Redesigning a minibinder against a tRNA sulfurtransferase

A phenylalanine, with a tyrosine beside it, marks a largely helical site on the target, a partial tRNA sulfurtransferase from Candidatus Erwinia haradaeae. The binder has 84 residues and meets this site with its first and third helices. All structures and binding outcomes here are computed, not measured.

Target sequence: MPYIHQTVLYNDKKIKEIKNITNVKAYGPQYVVLDIRAPDEQKQHPLSLDNMLVKSLPFYKLSSQFSTLDQKKYYLLYCEHGIMSRLQTILLNEKGFKNVQAYRSTKK

Starting binder: SEELEEERRRLLEEFRKEYLKYFERKKERMERKARRSGRSVDEAEEEIEKLIEALKSEKITSIEAMLSLAEALEKKFEEVMDAL

Structure prediction before any mutation:
């Protein structure tokens, strides 16, 4: 299933909602989920994924702190509706970071 | 391209709608907590309302400017709620 991941990651002409990532363990240990929701949302509805590392990095800190993350890893930005994660992906791509994409779980 | 810029604008407007609802709910929680503690938050409420009005403004079209405004709101709510 490698083509689903690659098709979703890079669309340089349009911002696309990421709908094809349904198995969180498929991409190996180099993938990290960043929970970019506001702190109150993270506390009220904690995100836990059995087979993926989840780190907290609220959306308003992401642009300034993304470069301090291990750049050999690929970051999947999580928010509840995909709006913030897609906006942040655009912003980070404009800054030259390619190791990032919006992530959407099929679980509610 | 024009298509990409239009999608960027749509996403920015959806962000504005989502976080306006989020911050209005936080303001209500702050007001309830202030009533329970018997404390006034009038100055903080006024400042928060000005920031929320700025978030509504169509003049802000930059993702970075919108995120800075959201950060200012989060920090102000945190400061006030910790004091209550």
């Amino acid at each position: 299933m490698p083509y689903i991941h690659q098709t979703v990651l890079y669309n340089d002409k349009k911002i696309k909602e990421i709908k094809n990532i349904t198995n969180v363990k498929a991409y190996g240990p180099q993938y990290v989920v960043l929970d970019i929701r506001a702190p109150d949302e993270q506390k009220q509805h904690p995100l836990s994924l059995d087979n993926m590392l989840v780190k907290s990095l609220p959306f308003y800190k992401l642009s300034s702190q993304f470069s301090t993350l291990d750049q050999k890893k690929y970051y999947l930005l999580y928010c509840e509706h995909g709006i913030m994660s897609r906006l942040q992906t655009i912003l980070l791509n404009e800054k030259g970071f390619k190791n990032v994409q919006a992530y959407r779980s099929t679980k509610k | 391209s024009e298509e990409l810029e239009e999608e960027r604008r749509r996403l920015l407007e959806e962000f504005r709608k989502e976080y306006l609802k989020y911050f209005e709910r936080k303001k209500e929680r702050m007001e309830r907590k202030a009533r329970r503690s018997g404390r006034s938050v009038d100055e903080a409420e006024e400042e928060i309302e000005k920031l929320i009005e700025a978030l509504k403004s169509e003049k802000i079209t930059s993702i970075e400017a919108m995120l800075s405004l959201a950060e200012a709101l989060e920090k102000k709510f945190e400061e006030v709620m910790d004091a209550l």

Each mutant is made from, and compared with, the parent sequence, meaning the best binder so far.

1. Problem: What comes of tyrosine in place of Leu4 and glycine in place of Arg8, early in helix 1? Solution: Predicted binding is weaker, and the edits are dropped. Leu4 rests against target Ile15, and Arg8 forms a salt bridge with target Glu94. In the mutant the binder shifts, Tyr4 only grazes target Thr7, Val8 and Tyr10, and Gly8 has no lasting partner. Either edit could be responsible.

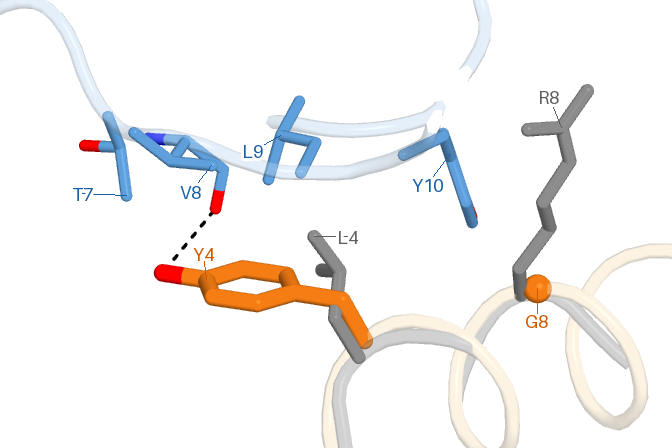
Tyrosine in place of Leu4 and glycine in place of Arg8 near target Thr7, Val8 and Tyr10, with old side chains gray (overlaid on the new pose), new ones orange and target residues blue. Only one of the repeated predictions is pictured each time, with dashes for its possible hydrogen bonds; the discussion ignores those that don't recur across predictions.

2. Problem: How does helix 1 fare with arginine in place of Glu2 and leucine in place of Lys26? Solution: Computed binding goes down, so the parent sequence stays. Glu2 has no stable contact, while Lys26 pairs with target Asp40. Leucine cannot form that salt bridge, but the mutant cannot be placed reliably on the target, leaving the cause uncertain.

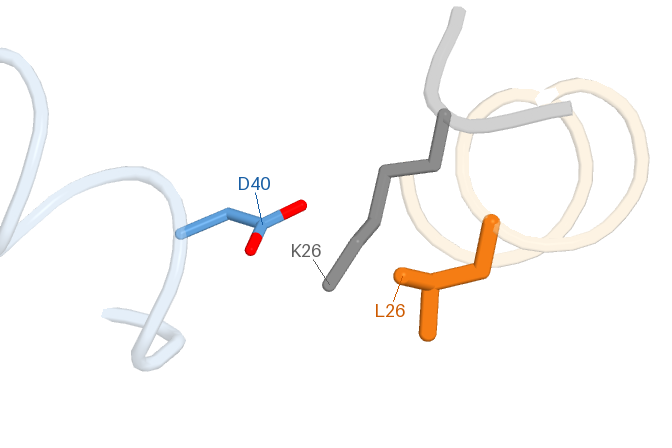
Leucine in place of Lys26, with target Asp40.

3. Problem: What about phenylalanine in place of Leu11 and glutamate in place of Lys26? Solution: Predicted binding is far weaker, and neither edit is kept. Leu11 lies against target Arg86 and Leu87, where a ring may be too bulky, and Glu26 could repel target Asp40. With no dependable model of this complex, both ideas are conjecture.

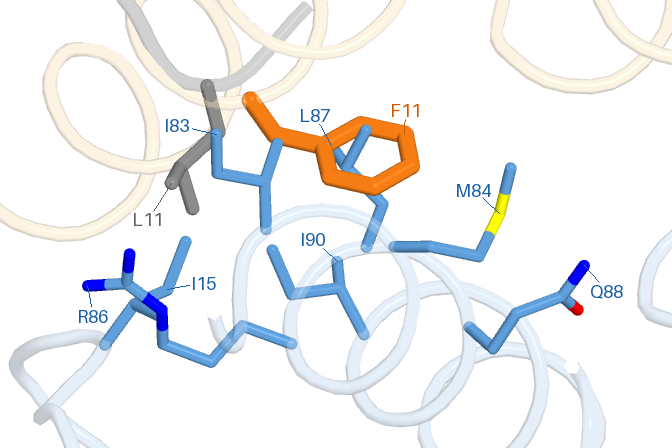
Phenylalanine in place of Leu11, overlaid on the earlier pose near target Arg86, Leu87 and Ile90.

4. Problem: What follows from leucine in place of Glu14 and glutamine in place of Glu18, midway along helix 1? Solution: Computed binding is about level, and the parent sequence stands. The new side chains keep the old contacts, with target Ile83 and His81 respectively. Gln18 removes a negative charge near target Glu41, yet the pair brings no evident benefit.

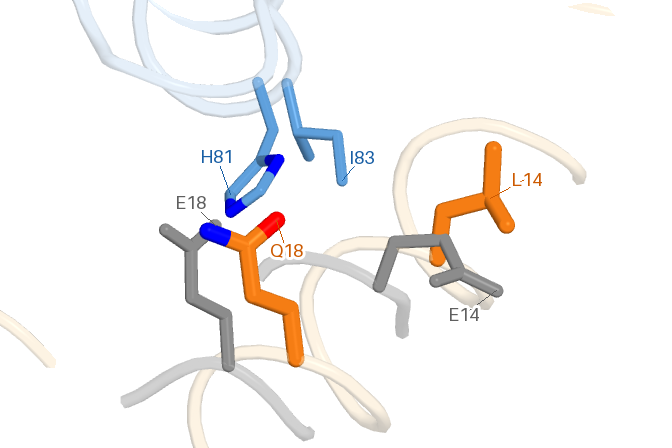
Leucine in place of Glu14 and glutamine in place of Glu18, with target His81 and Ile83.

5. Problem: What does tyrosine in place of Arg8 do alone? Solution: It is expected to reduce affinity sharply and is discarded. Tyrosine cannot replace the salt bridge to target Glu94, and no trustworthy bound arrangement emerges. Together with the earlier glycine mutant, this suggests that a long, positive side chain suits the position.

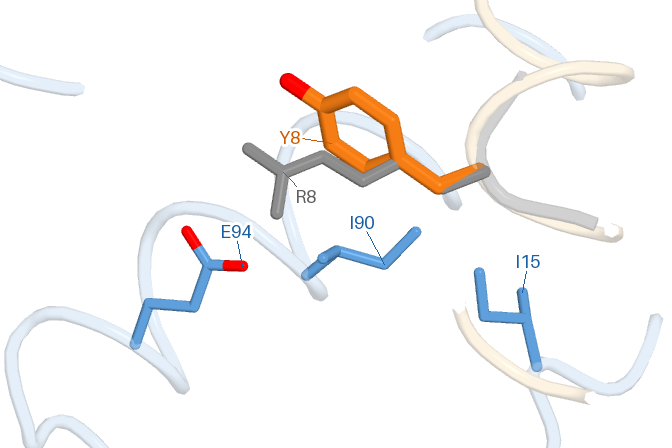
Tyrosine in place of Arg8, overlaid on the earlier pose near target Ile15, Ile90 and Glu94.

6. Problem: How does asparagine in place of Tyr19, on helix 1, perform? Solution: Predicted binding is weaker, so the edit is set aside. Tyr19 leans on target Phe59 and Met84, whereas Asn19 only brushes Phe59. The short amide probably gives up nonpolar contact without supplying anything in return.

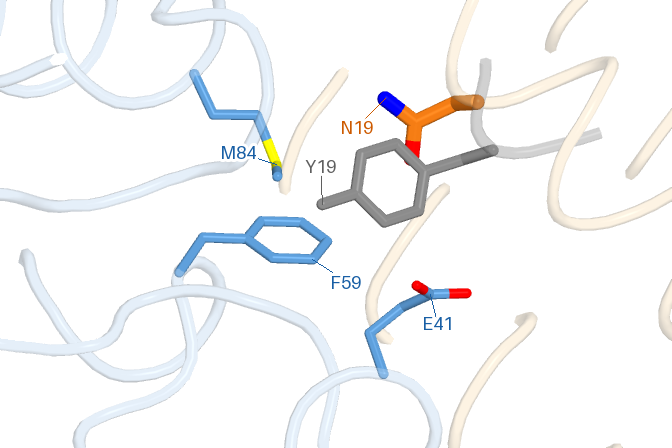
Asparagine in place of Tyr19, with target Glu41, Phe59 and Met84.

7. Problem: And arginine in place of Tyr19? Solution: Computed binding goes up greatly, and this mutant becomes the parent sequence. Arg19 trades the ring's contacts with target Phe59 and Met84 for a salt bridge to target Glu41. Unlike asparagine, it has both reach and positive charge, which may be especially useful with the binder's Glu18 and now Glu74 near that same acid.

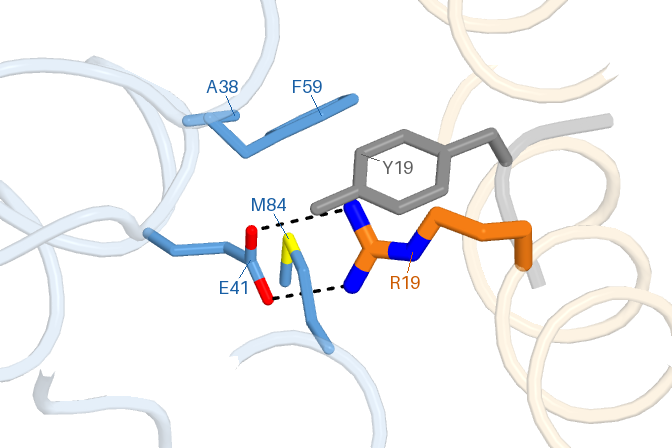
Arginine in place of Tyr19, with target Ala38, Glu41, Phe59 and Met84.

8. Problem: Farther along helix 1, what is the effect of threonine in place of Arg29? Solution: Predicted binding hardly changes, and Arg29 stays. Its salt bridge to target Asp40 disappears and Thr29 finds no steady partner, so that bridge seems to contribute little.

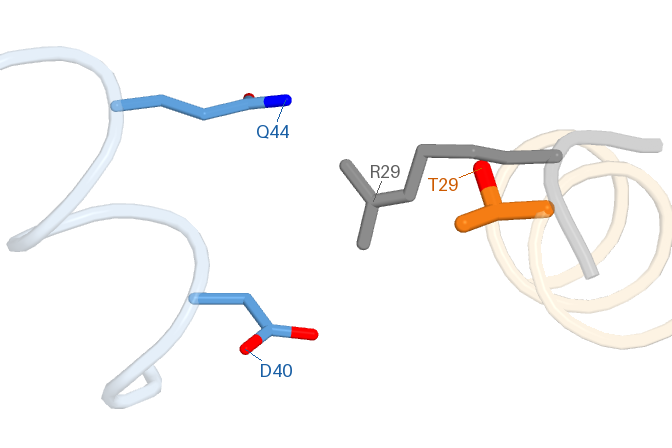
Threonine in place of Arg29, with target Asp40 and Gln44.

9. Problem: What happens with methionine in place of Arg29? Solution: Expected affinity is much the same, and the edit is not adopted. Although longer than threonine, methionine also loses touch with target Asp40. The charge pair may be worth little because water competes for both partners.

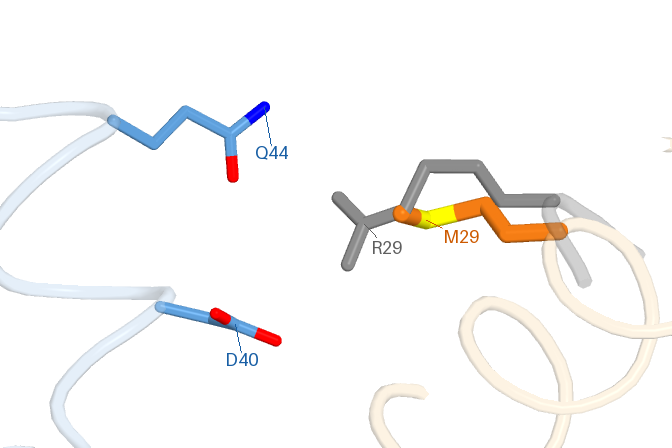
Methionine in place of Arg29, with target Asp40 and Gln44.

10. Problem: What results from leucine in place of both Glu7 and Lys26, on helix 1? Solution: Predicted binding is stronger, and both edits carry forward. Glu7 has no regular partner, but Leu7 reaches target Ile18, while binder Glu3 and Leu4 gain contacts with target Ile15 and Tyr10. Position 26 only skims target Asp40 before and after. Added nonpolar contact near the helix's start is a plausible explanation, though neither edit is tested alone.

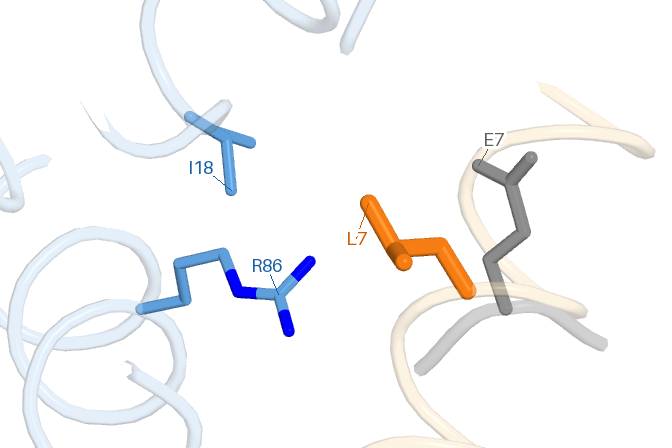
Leucine in place of Glu7 near target Ile18 and Arg86, with the old binder overlaid on the new pose.

11. Problem: How do phenylalanine in place of Leu11 and tryptophan in place of Phe15 fare? Solution: Computed binding goes down steeply, and both are rejected. Position 11 retains target Arg86 and Leu87 and adds Ile15, while position 15 retains target Ile83, Met84 and Leu87. However, binder Glu3 and Leu4 lose their recent contacts, so the larger rings may disturb how the helix sits. Phe11 appears in two large setbacks, but never alone.

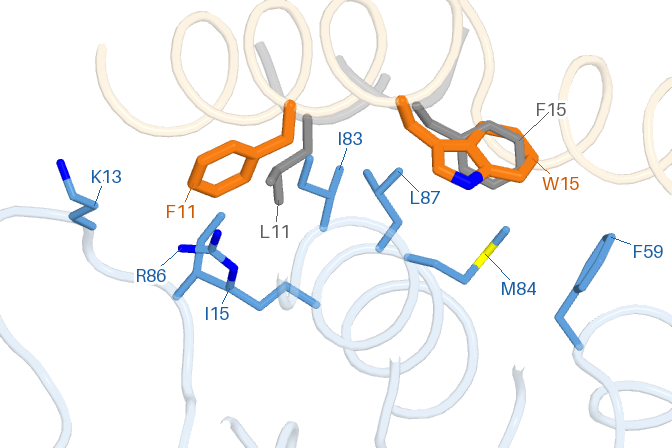
Phenylalanine in place of Leu11 and tryptophan in place of Phe15, with target Ile15, Ile83, Met84, Arg86 and Leu87.

12. Problem: On helix 3, what comes of alanine in place of Ile63 and isoleucine in place of Leu67? Solution: The pair is expected to enhance affinity and joins the parent sequence. Ile63 touches target Leu87, Ile90 and Leu91, of which Ala63 keeps only Leu91. Ile67 keeps target Phe59 and adds Tyr60, and binder Leu7 and Arg8 now meet target Ile90. The helices may settle more closely, through either edit or both.

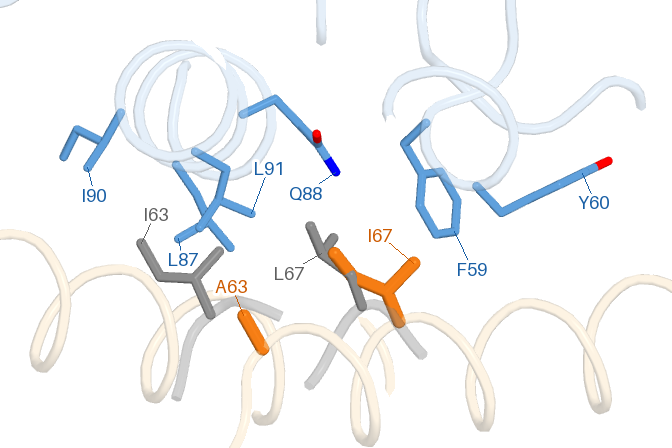
Alanine in place of Ile63 and isoleucine in place of Leu67, with target Phe59, Tyr60, Leu87, Ile90 and Leu91.

13. Problem: What about aspartate in place of both Tyr22 and Ile67? Solution: Predicted binding is weaker, and the parent sequence is retained. Tyr22 hydrogen-bonds to target Asp40 and lies against Glu41, whereas Asp22 puts a like charge beside that glutamate. Asp67 exchanges contact with target Phe59 and Tyr60 for a hydrogen bond to target Gln88. Repulsion and lost packing probably outweigh the polar gains, which include a bridge from binder Arg25 to target Asp40.

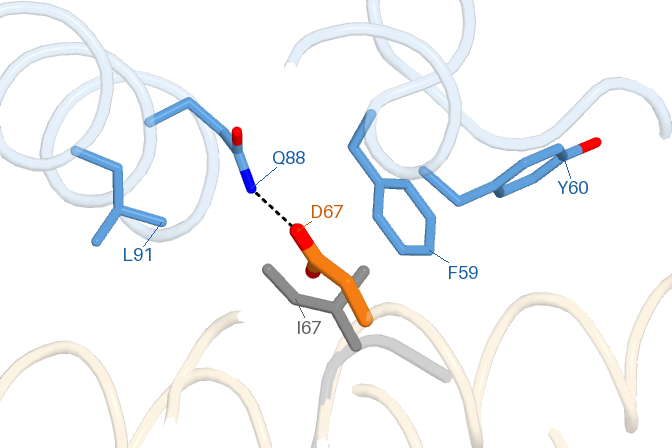
Aspartate in place of Ile67, with target Phe59, Tyr60, Gln88 and Leu91.

14. Problem: What does arginine in place of Lys21 do on helix 1? Solution: Computed binding holds roughly steady, and Lys21 remains. The charge is conserved, and neither side chain consistently reaches the target.

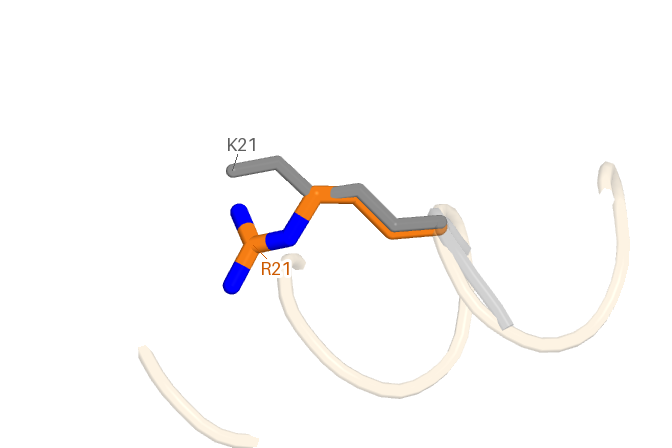
Arginine in place of Lys21, with no target residue near enough to draw.

15. Problem: What follows from glycine in place of Leu4 and alanine in place of Arg19? Solution: These edits are expected to reduce affinity and are left behind. Gly4 loses leucine's contact with target Ile90, and Ala19 touches target Phe59 instead of bridging to Glu41. The binder also moves on the site. This fits an important role for Arg19, although glycine may contribute by loosening the helix.

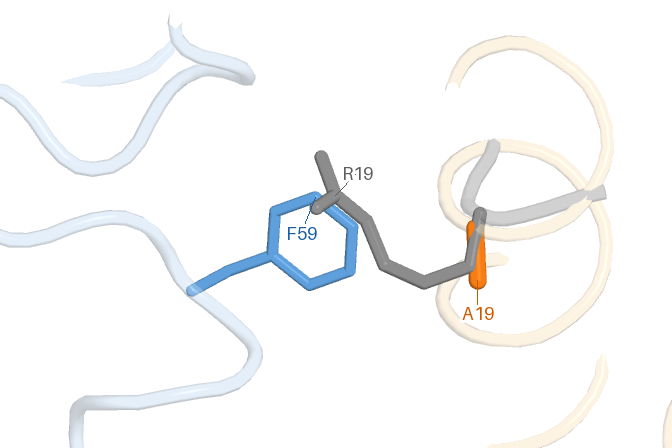
Alanine in place of Arg19 near target Phe59, with the old binder overlaid on the new pose.

16. Problem: How does helix 3 respond to proline in place of Glu71? Solution: Computed binding goes down, so Glu71 stays. Both residues touch target Tyr60, but contacts rearrange elsewhere, and binder Tyr22 loses its hydrogen bond to target Asp40. Proline lacks a backbone amide hydrogen and may distort the helix.

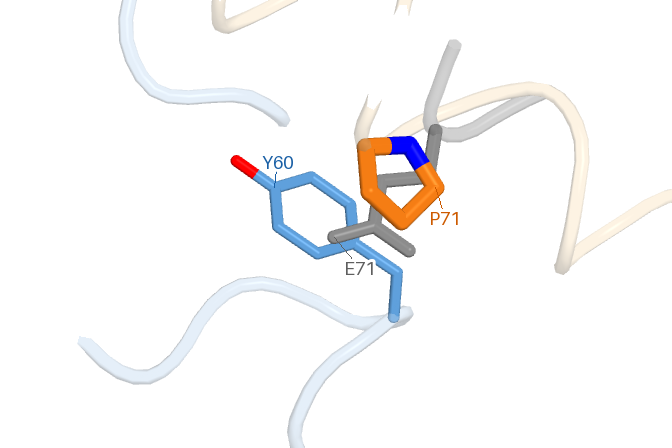
Proline in place of Glu71, with target Tyr60.

17. Problem: What happens with glutamate in place of Arg29 and, on helix 3, lysine in place of Glu74? Solution: Predicted binding is essentially unchanged, and neither is adopted. Position 29 loses its bridge to target Asp40. Lys74 forms one there, keeps contact with target Tyr60 and removes a like charge near target Glu41. The changes may cancel, or each may matter little.

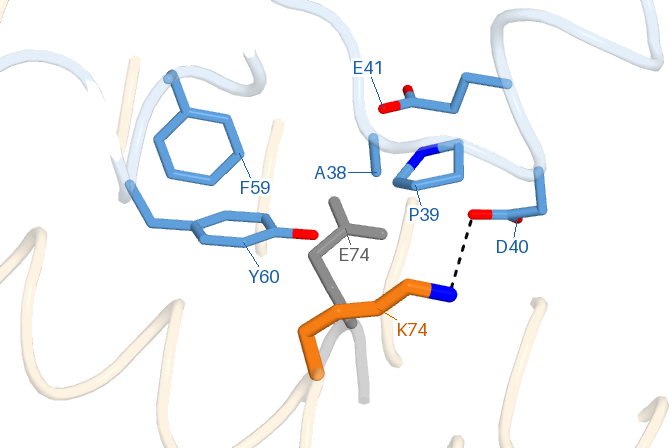
Lysine in place of Glu74, with target Ala38, Asp40, Glu41 and Tyr60.

The best design overall is mutant 12, whose predicted binding is far stronger than the starting binder's and whose interface is modelled with confidence. Its accumulated edits are Leu7, Arg19, Leu26, Ala63 and Ile67.

Final binder: SEELEELRRRLLEEFRKERLKYFERLKERMERKARRSGRSVDEAEEEIEKLIEALKSEKITSAEAMISLAEALEKKFEEVMDAL

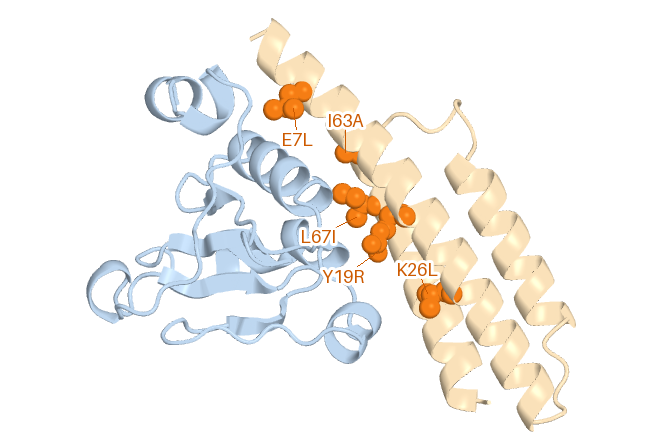
The whole final complex, with the target pale blue, the binder pale orange and side chains that differ from the start as orange spheres.

For this target, the predictions favor a nonpolar core flanked by two binder arginines: Arg8, paired with target Glu94, and Arg19, paired with target Glu41. These have the clearest support from single edits. Between them, binder Leu11, Leu12 and Phe15 cover target Leu87, with Phe15 also reaching target Phe59 and Met84. Binder Leu4 and Leu7 extend the nonpolar surface to target Ile90, while Tyr22 hydrogen-bonds to target Asp40. On helix 3, the favored combination is a small residue at 63 and isoleucine at 67, the latter against target Phe59 and Tyr60.

Binder positions 21 and 29 tolerate the replacements tried. The predictions disfavor losing either flanking arginine or putting proline at 71. On the evidence of paired edits, they also argue against larger rings at 11 and 15 and against aspartates at 22 and 67.